The binder covered a broad surface on its target, a capsular biosynthesis protein from Lactobacillales. Part of that surface was a helical face of aliphatic and aromatic side chains edged with lysines, and part was a group of loops mixing aromatic, polar and charged residues. The binder was an 83-residue minibinder built from four helices and their loops. Nothing was measured in a laboratory: every structure and every effect described here was computed.

Target sequence: MKVAIISIVNIKHMTLISLFTDILEKKGIKYDLIYIDKYHINEKNNADNTFKYEIDISKSDSKIKKIVKYFGFRGFVKKVIKNQNYDLVIIWKSETGYLLFNFLKRYFKYKYIYNIRDYASENNPIIKIIQRKLVRNSRMTTISSKRFLNFLPKGEYKFVNSINPKFMASLEVKNSIKKNGPINICFIGYVRFLDNDKKLLMALKNDKRFVVQYFGAGAALLEKFSYNNNISNVSFIDSFDSTETVNLLQGADIINNLYGNHNTALDTAVSIKYYYSLLLKIPIMVWENTYMEEITQNIGNSFVFNGDYENLGDRLYSWYEKIDWNLFNNKLNQAVLTINHENIEFKKSINEILDGSKVEL

Starting binder sequence: MRRYSDFSSDDYDSYSDLYSVFRAYAFQNGDEGEGSLSQMFIEGDVDPDEYLAMSEEEQRKAYRKFRKSSRKAQKLLLAMLLM

The two are predicted to dock like this:
């Protein structure tokens, strides 16, 4: 069995590729990476071979020229695969599938795993037709959210949790109890929803019940905003070693997952923070009318934000003080058991493909 | 500077490029925005960190230009996909 993973993005943007590579490596199955390198960098990985198509996009390039440069990847993939004998390919992201649609149909019908990570223009009727054929011709199509069915064509999909099972197994599971002292509301990640973040900082300005925390790239902009507005109940880290992520989150009393709503991508996505909330037993803030609201409310671990910042401190504090921690911990433990079961079922499905199980026609 | 998300986790927070920034701006302004097809066409136009440091007026102008450019690029991409 020889496998290729094909992607239009650099390795660092193939987030949670370990959902597939961990299974391949455990079975001793060699795999290659075939991808577009737009940063001209060597990226650490465990693949047998890497085949990178280096692309150089200039500010002076026309849109046509940029498209032609990306479409050169079709020829590159064909050349690499012609010189190799792959039994299976894994297609990373919908856009990779769209770009390689005719190639996959002709050469890898029922021989590719199609990994869909986000909304990718499926509101366009032509794209939806292409996506339907990509899904139908796949050996298996995986989705990171069950709510993706709202925009995806009719077909068969395999749900996969966007959390590494090895990481889940490595965590010490602890029950949570009520915090004494100020409640740390932590955002960790790339700070880019600045309008929402500024409103949150103003709504909780100098409320002694809370410390509002932003850890990640872009946090310095909110630090400057806070200084200019005399906001003192805050903490910022603009840069940190990635190995510190879990330790920083373990200091959180509420995880901030407020990205907004009324957008297909935001409304349908499942954030990694969902899994961190469950695994670390930390309550989470989510926006109303999103799939994150639905799944967290079914468990009982979320404060649902309705877009109204008025008296937010009082509403949030009242909600936090009313958490039944015994029930909270039990519900989150049950949710983690369900995730573990789903991860086992996903691994079985991948292993059936890798062991040469019968192809469905 | 290390990026936040190299804990082998997947979500929007780990993806820091201009497209991700413009999607965030679109979301905050109630604009549906396009899917991610336009990602290939805006590379190199504006540094994401420079965009985030802009004034609100500058950001609105940059986003409007991005949206117009994104629609054109999507139409062209569709034409090429059908070839």
């Amino acid at each position: 069995m020889k496998v290729a993973i094909i992607s239009i993005v650099n390795i660092k943007h193939m987030t949670l590729i370990s959902l597939f590579t961990d299974i391949l490596e455990k079975k001793g199955i060699k795999y290659d990476l075939i991808y577009i390198d737009k940063y001209h960098i060597n990226e650490k990985n465990n693949a047998d071979n890497t085949f990178k198509y280096e692309i150089d996009i200039s500010k002076s390039d026309s849109k046509i020229k940029k498209i032609v440069k990306y479409f050169g990847f079709r020829g590159f993939v064909k050349k690499v695969i012609k010189n190799q004998n792959y039994d299976l390919v894994i297609i990373w992201k919908s856009e990779t599938g769209y770009l390689l649609f005719n190639f996959l149909k002709r050469y890898f019908k029922y021989k590719y795993i199609y990994n869909i990570r986000d909304y990718a223009s499926e509101n366009n009727p032509i794209i939806k037709i292409i996506q339907r054929k990509l899904v139908r011709n796949s050996r298996m199509t995986t989705i990171s959210s069950k709510r993706f069915l709202n925009f995806l064509p009719k077909g068969e999909y395999k749900f996969v949790n966007s959390i590494n099972p090895k990481f889940m197994a490595s965590l010490e599971v602890k029950n949570s109890i009520k915090k004494n002292g100020p409640i740390n509301i932590c955002f960790i990640g790339y700070v880019r929803f600045l309008d929402n973040d500024k409103k949150l900082l103003m709504a909780l300005k100098n409320d002694k019940r809370f410390v509002v925390q932003y850890f990640g790239a872009g946090a310095a902009l909110l630090e400057k905003f806070s200084y200019n507005n005399n906001i003192s109940n805050v903490s910022f880290i603009d840069s940190f070693d990635s190995t510190e992520t879990v330790n920083l989150l373990q200091g959180a009393d509420i995880i901030n997952n407020l990205y907004g709503n009324h957008n297909t991508a935001l409304d349908t996505a499942v954030s990694i923070k969902y899994y961190y909330s469950l695994l670390l037993k930390i309550p989470i803030m989510v926006w109303e009318n999103t799939y994150m609201e639905e799944i967290t409310q079914n468990i009982g671990n979320s404060f649902v934000f309705n877009g109204d910042y008025e008296n937010l401190g009082d509403r949030l504090y009242s909600w936090y003080e009313k958490i039944d921690w015994n029930l909270f911990n039990n519900k989150l433990n049950q949710a983690v058991l369900t995730i573990n079961h789903e991860n086992i079922e996903f691994k079985k499905s991948i292993n059936e493909i890798l062991d040469g199980s019968k192809v469905e026609l | 500077m290390r990026r936040y998300s190299d804990f082998s986790s997947d979500d929007y927070d780990s993806y820091s490029d201009l497209y991700s920034v413009f999607r965030a701006y679109a979301f905050q302004n109630g604009d549906e925005g396009e899917g991610s097809l336009s990602q290939m066409f805006i590379e190199g136009d504006v540094d994401p960190d420079e965009y985030l440091a802009m004034s609100e007026e500058e950001q609105r102008k940059a986003y409007r230009k991005f949206r117009k450019s994104s629609r054109k690029a999507q139409k062209l991409l569709l034409a090429m996909l059908l070839m």

The first mutant, A53V, was predicted to bind the target about as strongly as the starting design. In the binder's third helix, Ala53 had only grazed target Leu221, and the larger valine packed against it. The pose shifted, however, and although the fourth helix gained contacts, binder Asp13 lost its hydrogen bond to target Tyr259 and its salt bridge with Lys273. Gains and losses may have cancelled, and the starting design remained the current lead.

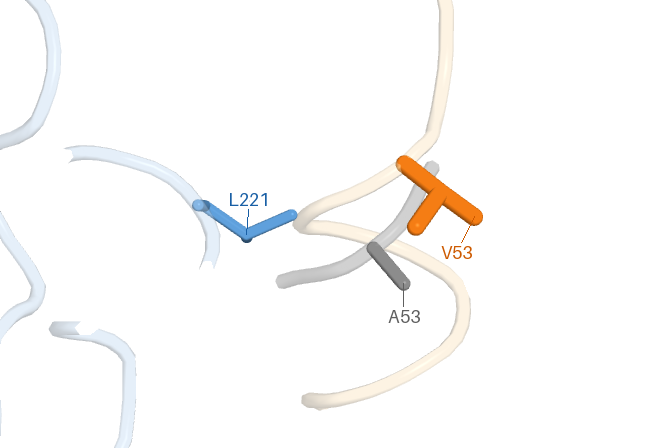
The A53V substitution beside target Leu221, with the old side chain in gray, the new one in orange and target residues in blue. The close-ups each come from a single predicted structure, whose polar contacts are dashed; the text counts only contacts that most of the models share.

L77M made predicted binding essentially no different. Leu77, in the binder's fourth helix, packed against target Phe71, and methionine did the same. Both side chains are nonpolar and similar in size, which probably let one stand in for the other. The substitution was not kept.

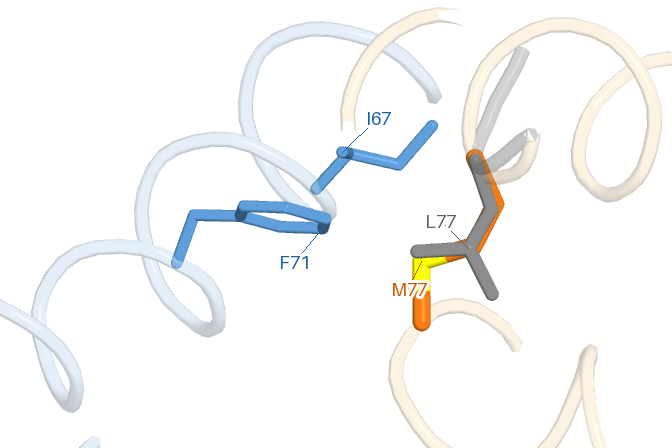
The L77M substitution with target Ile67 and Phe71.

With L76F in place, the binder was predicted to outperform the current lead. Leu76, also in the fourth helix, had rested on target Ile64 and Ile67. Phenylalanine kept those contacts and reached Val68 as well, so its broad ring plausibly covered more of this hydrophobic patch. The pose shifted too, bringing binder Phe41 and Ala73 against target Lys63. This mutant became the current lead.

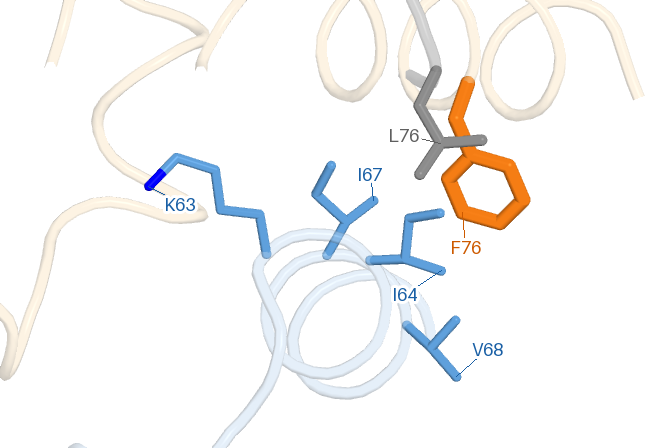
The L76F substitution with target Lys63, Ile64, Ile67 and Val68.

The E32Y mutant was expected to be less able to bind the target. Glu32, in a binder loop, had made a backbone hydrogen bond to target Asn263, whereas tyrosine simply packed against that residue. The pose moved, and the binder's first helix lost the salt bridge from Arg23 to target Asp118, along with the packing of Ala24 on Arg192 and Phe27 on Phe193. The bulky ring may have unsettled the loop and the helix beside it. Glutamate was retained.

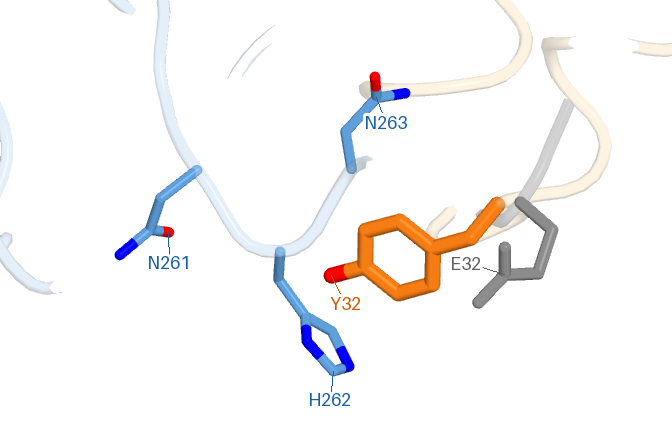
The E32Y substitution with target Asn261, His262 and Asn263.

The A73G mutant was predicted to bind less strongly than the current lead. Ala73, in the binder's fourth helix, had packed against target Lys63, but glycine scarcely reached either Lys63 or Ile67. The pose changed and other contacts fell away, including that of binder Phe27 with target Phe193. Glycine removes a methyl group and also favors helices less than alanine does, and either could have contributed. Alanine stayed.

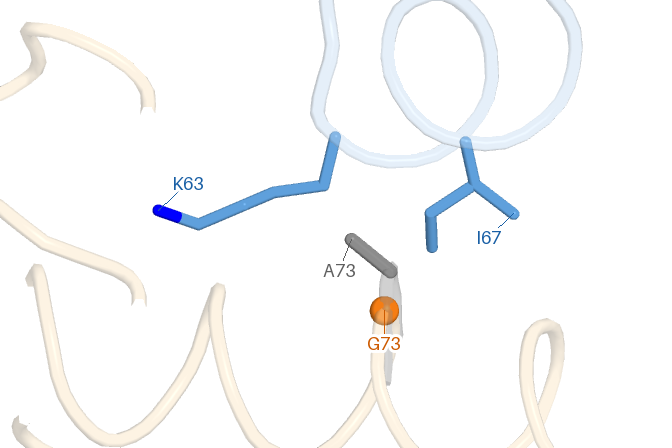
The A73G substitution with target Lys63 and Ile67.

E43K made the modelled binding weaker. From a binder loop, Glu43 had formed a salt bridge with target Lys38, packed on Lys38 and Ile57, and made a backbone hydrogen bond to Lys66. Lysine kept none of these and put a positive charge near target Lys63. In the altered pose, neighboring binder residues Met40 and Phe41 also lost their packing. Reversing the charge beside a cluster of lysines was the likely cause, and the substitution was dropped.

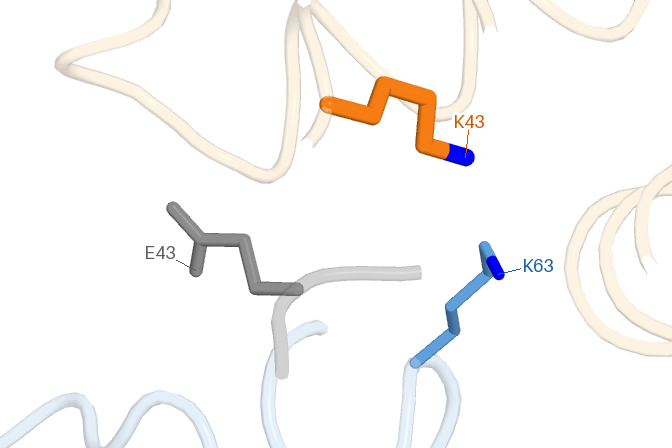
The E43K substitution near target Lys63, with the old binder laid onto the new pose.

With L81G in place, the binder was predicted to fall far short of the current lead. Leu81, near the end of the binder's fourth helix, had packed against target Phe71 and Tyr98 and made a backbone hydrogen bond to Arg74. The mutant could not be placed on the target with confidence, so its contacts could not be read. Removing the side chain presumably emptied an important hydrophobic site and may have loosened the helix. Leucine was retained.

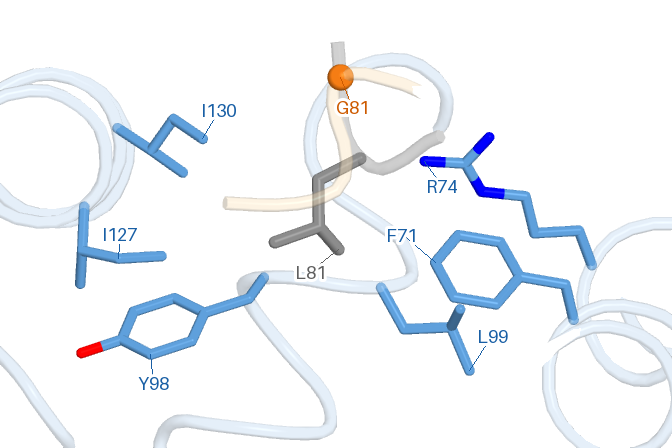
The L81G substitution laid onto the earlier design's pose, with target Phe71, Arg74, Tyr98, Leu99, Ile127 and Ile130.

The L81M mutant was expected to be about as able to bind as the current lead. Methionine still packed on target Tyr98, though the Phe71 contact and the backbone bond to Arg74 were gone. Elsewhere, binder Asp11 gained a hydrogen bond to target Tyr259 and a salt bridge with Lys273, which may have compensated. Taken with the glycine result, this suggested that position 81 needed nonpolar bulk more than the exact shape of leucine. The current lead was unchanged.

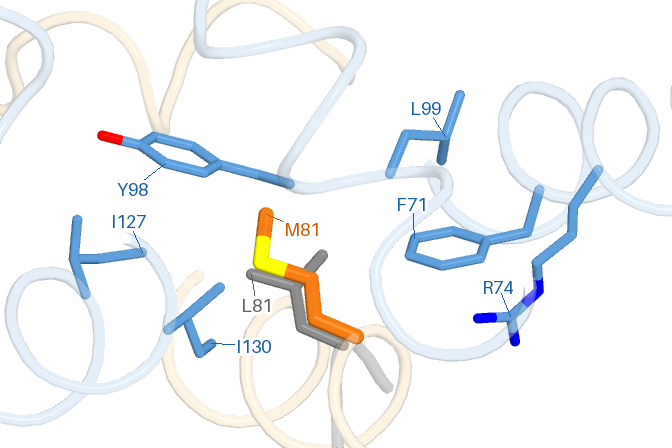
The L81M substitution with target Phe71, Arg74, Tyr98, Leu99, Ile127 and Ile130.

The S16G mutant was predicted to bind more strongly than the current lead. Ser16, in the loop before the binder's first helix, had packed against target Tyr190, which glycine only brushed. No other contacts changed, so the contacts did not explain the gain. Glycine can adopt backbone angles that other residues find costly, and it may have eased the loop, but that is conjecture. The new lead carried L76F+S16G.

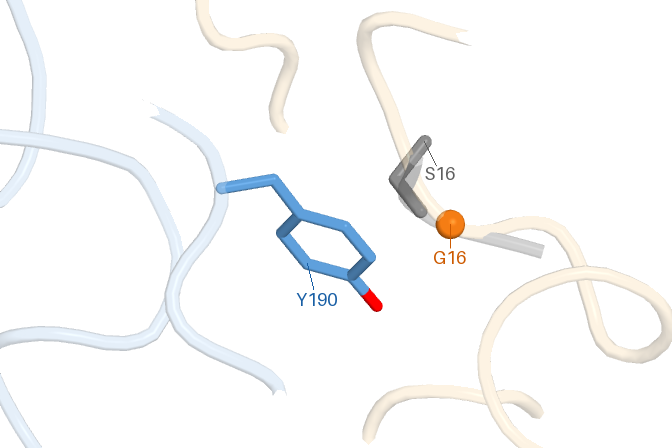
The S16G substitution beside target Tyr190.

L52F made predicted binding weaker. Leu52, in the binder's third helix, had nestled against target Tyr190, Arg192 and Leu194, while phenylalanine found no consistent contact. The pose shifted, and binder Val21 and Ala24 lost their packing on the same target loop. The rigid ring apparently did not fit where leucine had, although the same exchange had helped at position 76. Leucine stayed.

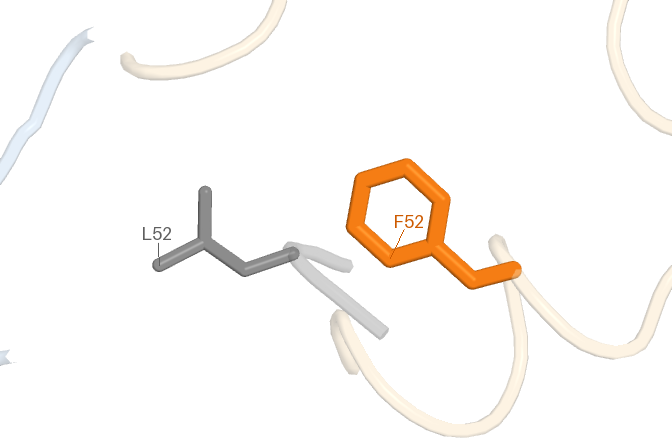
The L52F substitution, with the old binder laid onto the new pose.

With M40L in place, the binder was predicted to outperform the current lead. Met40, in the binder's second helix, had packed on target Tyr70 and Leu99; leucine packed on Tyr70 and Phe71 instead. Its branched, less flexible side chain may have sat better against this aromatic pair. Changes elsewhere could also have helped: binder Gln28 and Ser36 gained packing on target Asn196 and Glu95, respectively, and binder Glu56 no longer lay close to the like-charged target Asp195. M40L was carried forward.

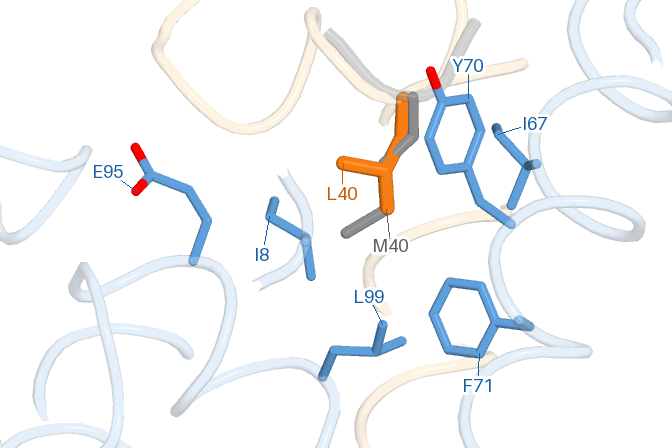
The M40L substitution with target Ile8, Ile67, Tyr70, Phe71, Glu95 and Leu99.

The Y15R mutant was expected to be roughly as able to bind as the current lead. Tyr15, in a binder loop, had packed against target Lys12 and His13. Arginine gave that up and approached the positive charge of target Lys93, while binder Ser20 gained a hydrogen bond to target Arg192. Either that bond offset the local cost or the tyrosine had contributed little. The substitution was not adopted.

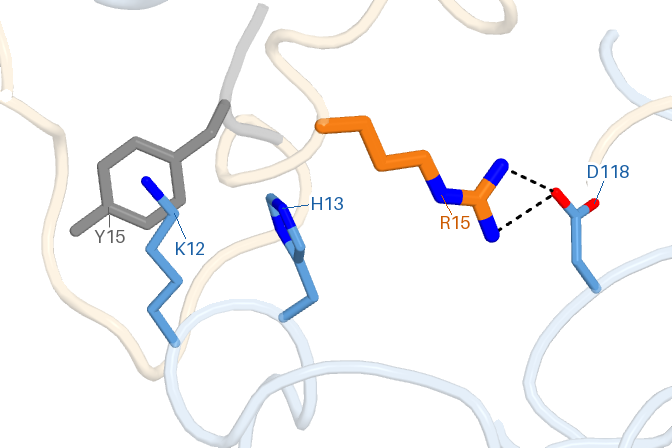
The Y15R substitution with target Lys12, His13 and Asp118.

The E56D mutant was predicted to bind about as strongly as the current lead. Glu56, in the binder's fourth helix, had no persistent contact with the target. Aspartate lay near the like-charged target Asp195, and binder Asp49 lost its hydrogen bond to target Tyr190. Neither change had an evident cost, perhaps because this part of the interface was peripheral. Glutamate was retained.

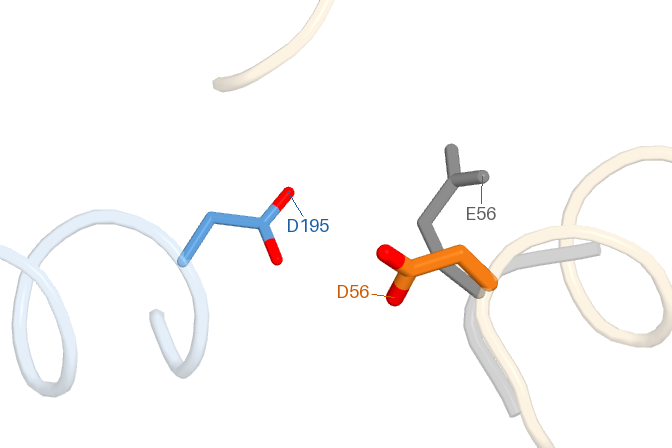
The E56D substitution near target Asp195.

The best design overall therefore carried L76F+S16G+M40L. It was predicted to bind far better than the starting design, and its interface was modelled with confidence.

Final binder sequence: MRRYSDFSSDDYDSYGDLYSVFRAYAFQNGDEGEGSLSQLFIEGDVDPDEYLAMSEEEQRKAYRKFRKSSRKAQKFLLAMLLM

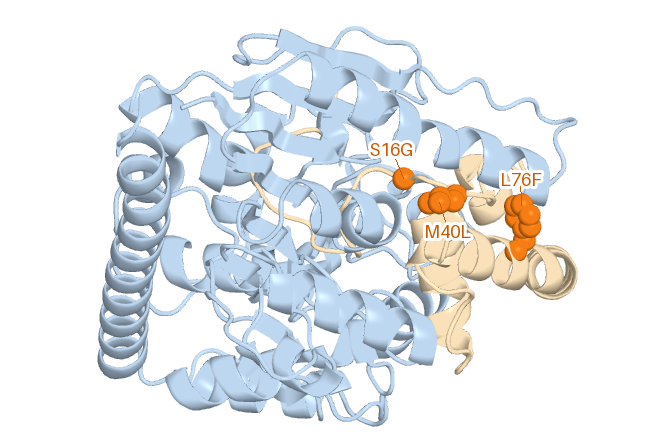
The whole final complex, with the target in pale blue, the binder in pale orange and the side chains that differ from the start as orange spheres.

On the target's helical face, the predictions favored well-fitted nonpolar side chains: phenylalanine at binder position 76 against Ile64, Ile67 and Val68, leucine at 40 against Tyr70 and Phe71, and leucine or methionine at 77 and at 81, the latter against Tyr98. Along the target's lysine edge, they favored alanine at 73 beside Lys63 and glutamate at 43 near Lys38. At the target loop running from Tyr190 to Asn196, they favored leucine at binder position 52 and glycine at 16. Binder Val21, Ala24, Phe27 and Gln28 also packed on that loop, though they were never varied, and positions 15, 53 and 56 tolerated the substitutions tried. The changes to avoid, according to the predictions, were glycine at 73 and especially at 81, a positive charge at 43, and aromatic rings at 32 and 52.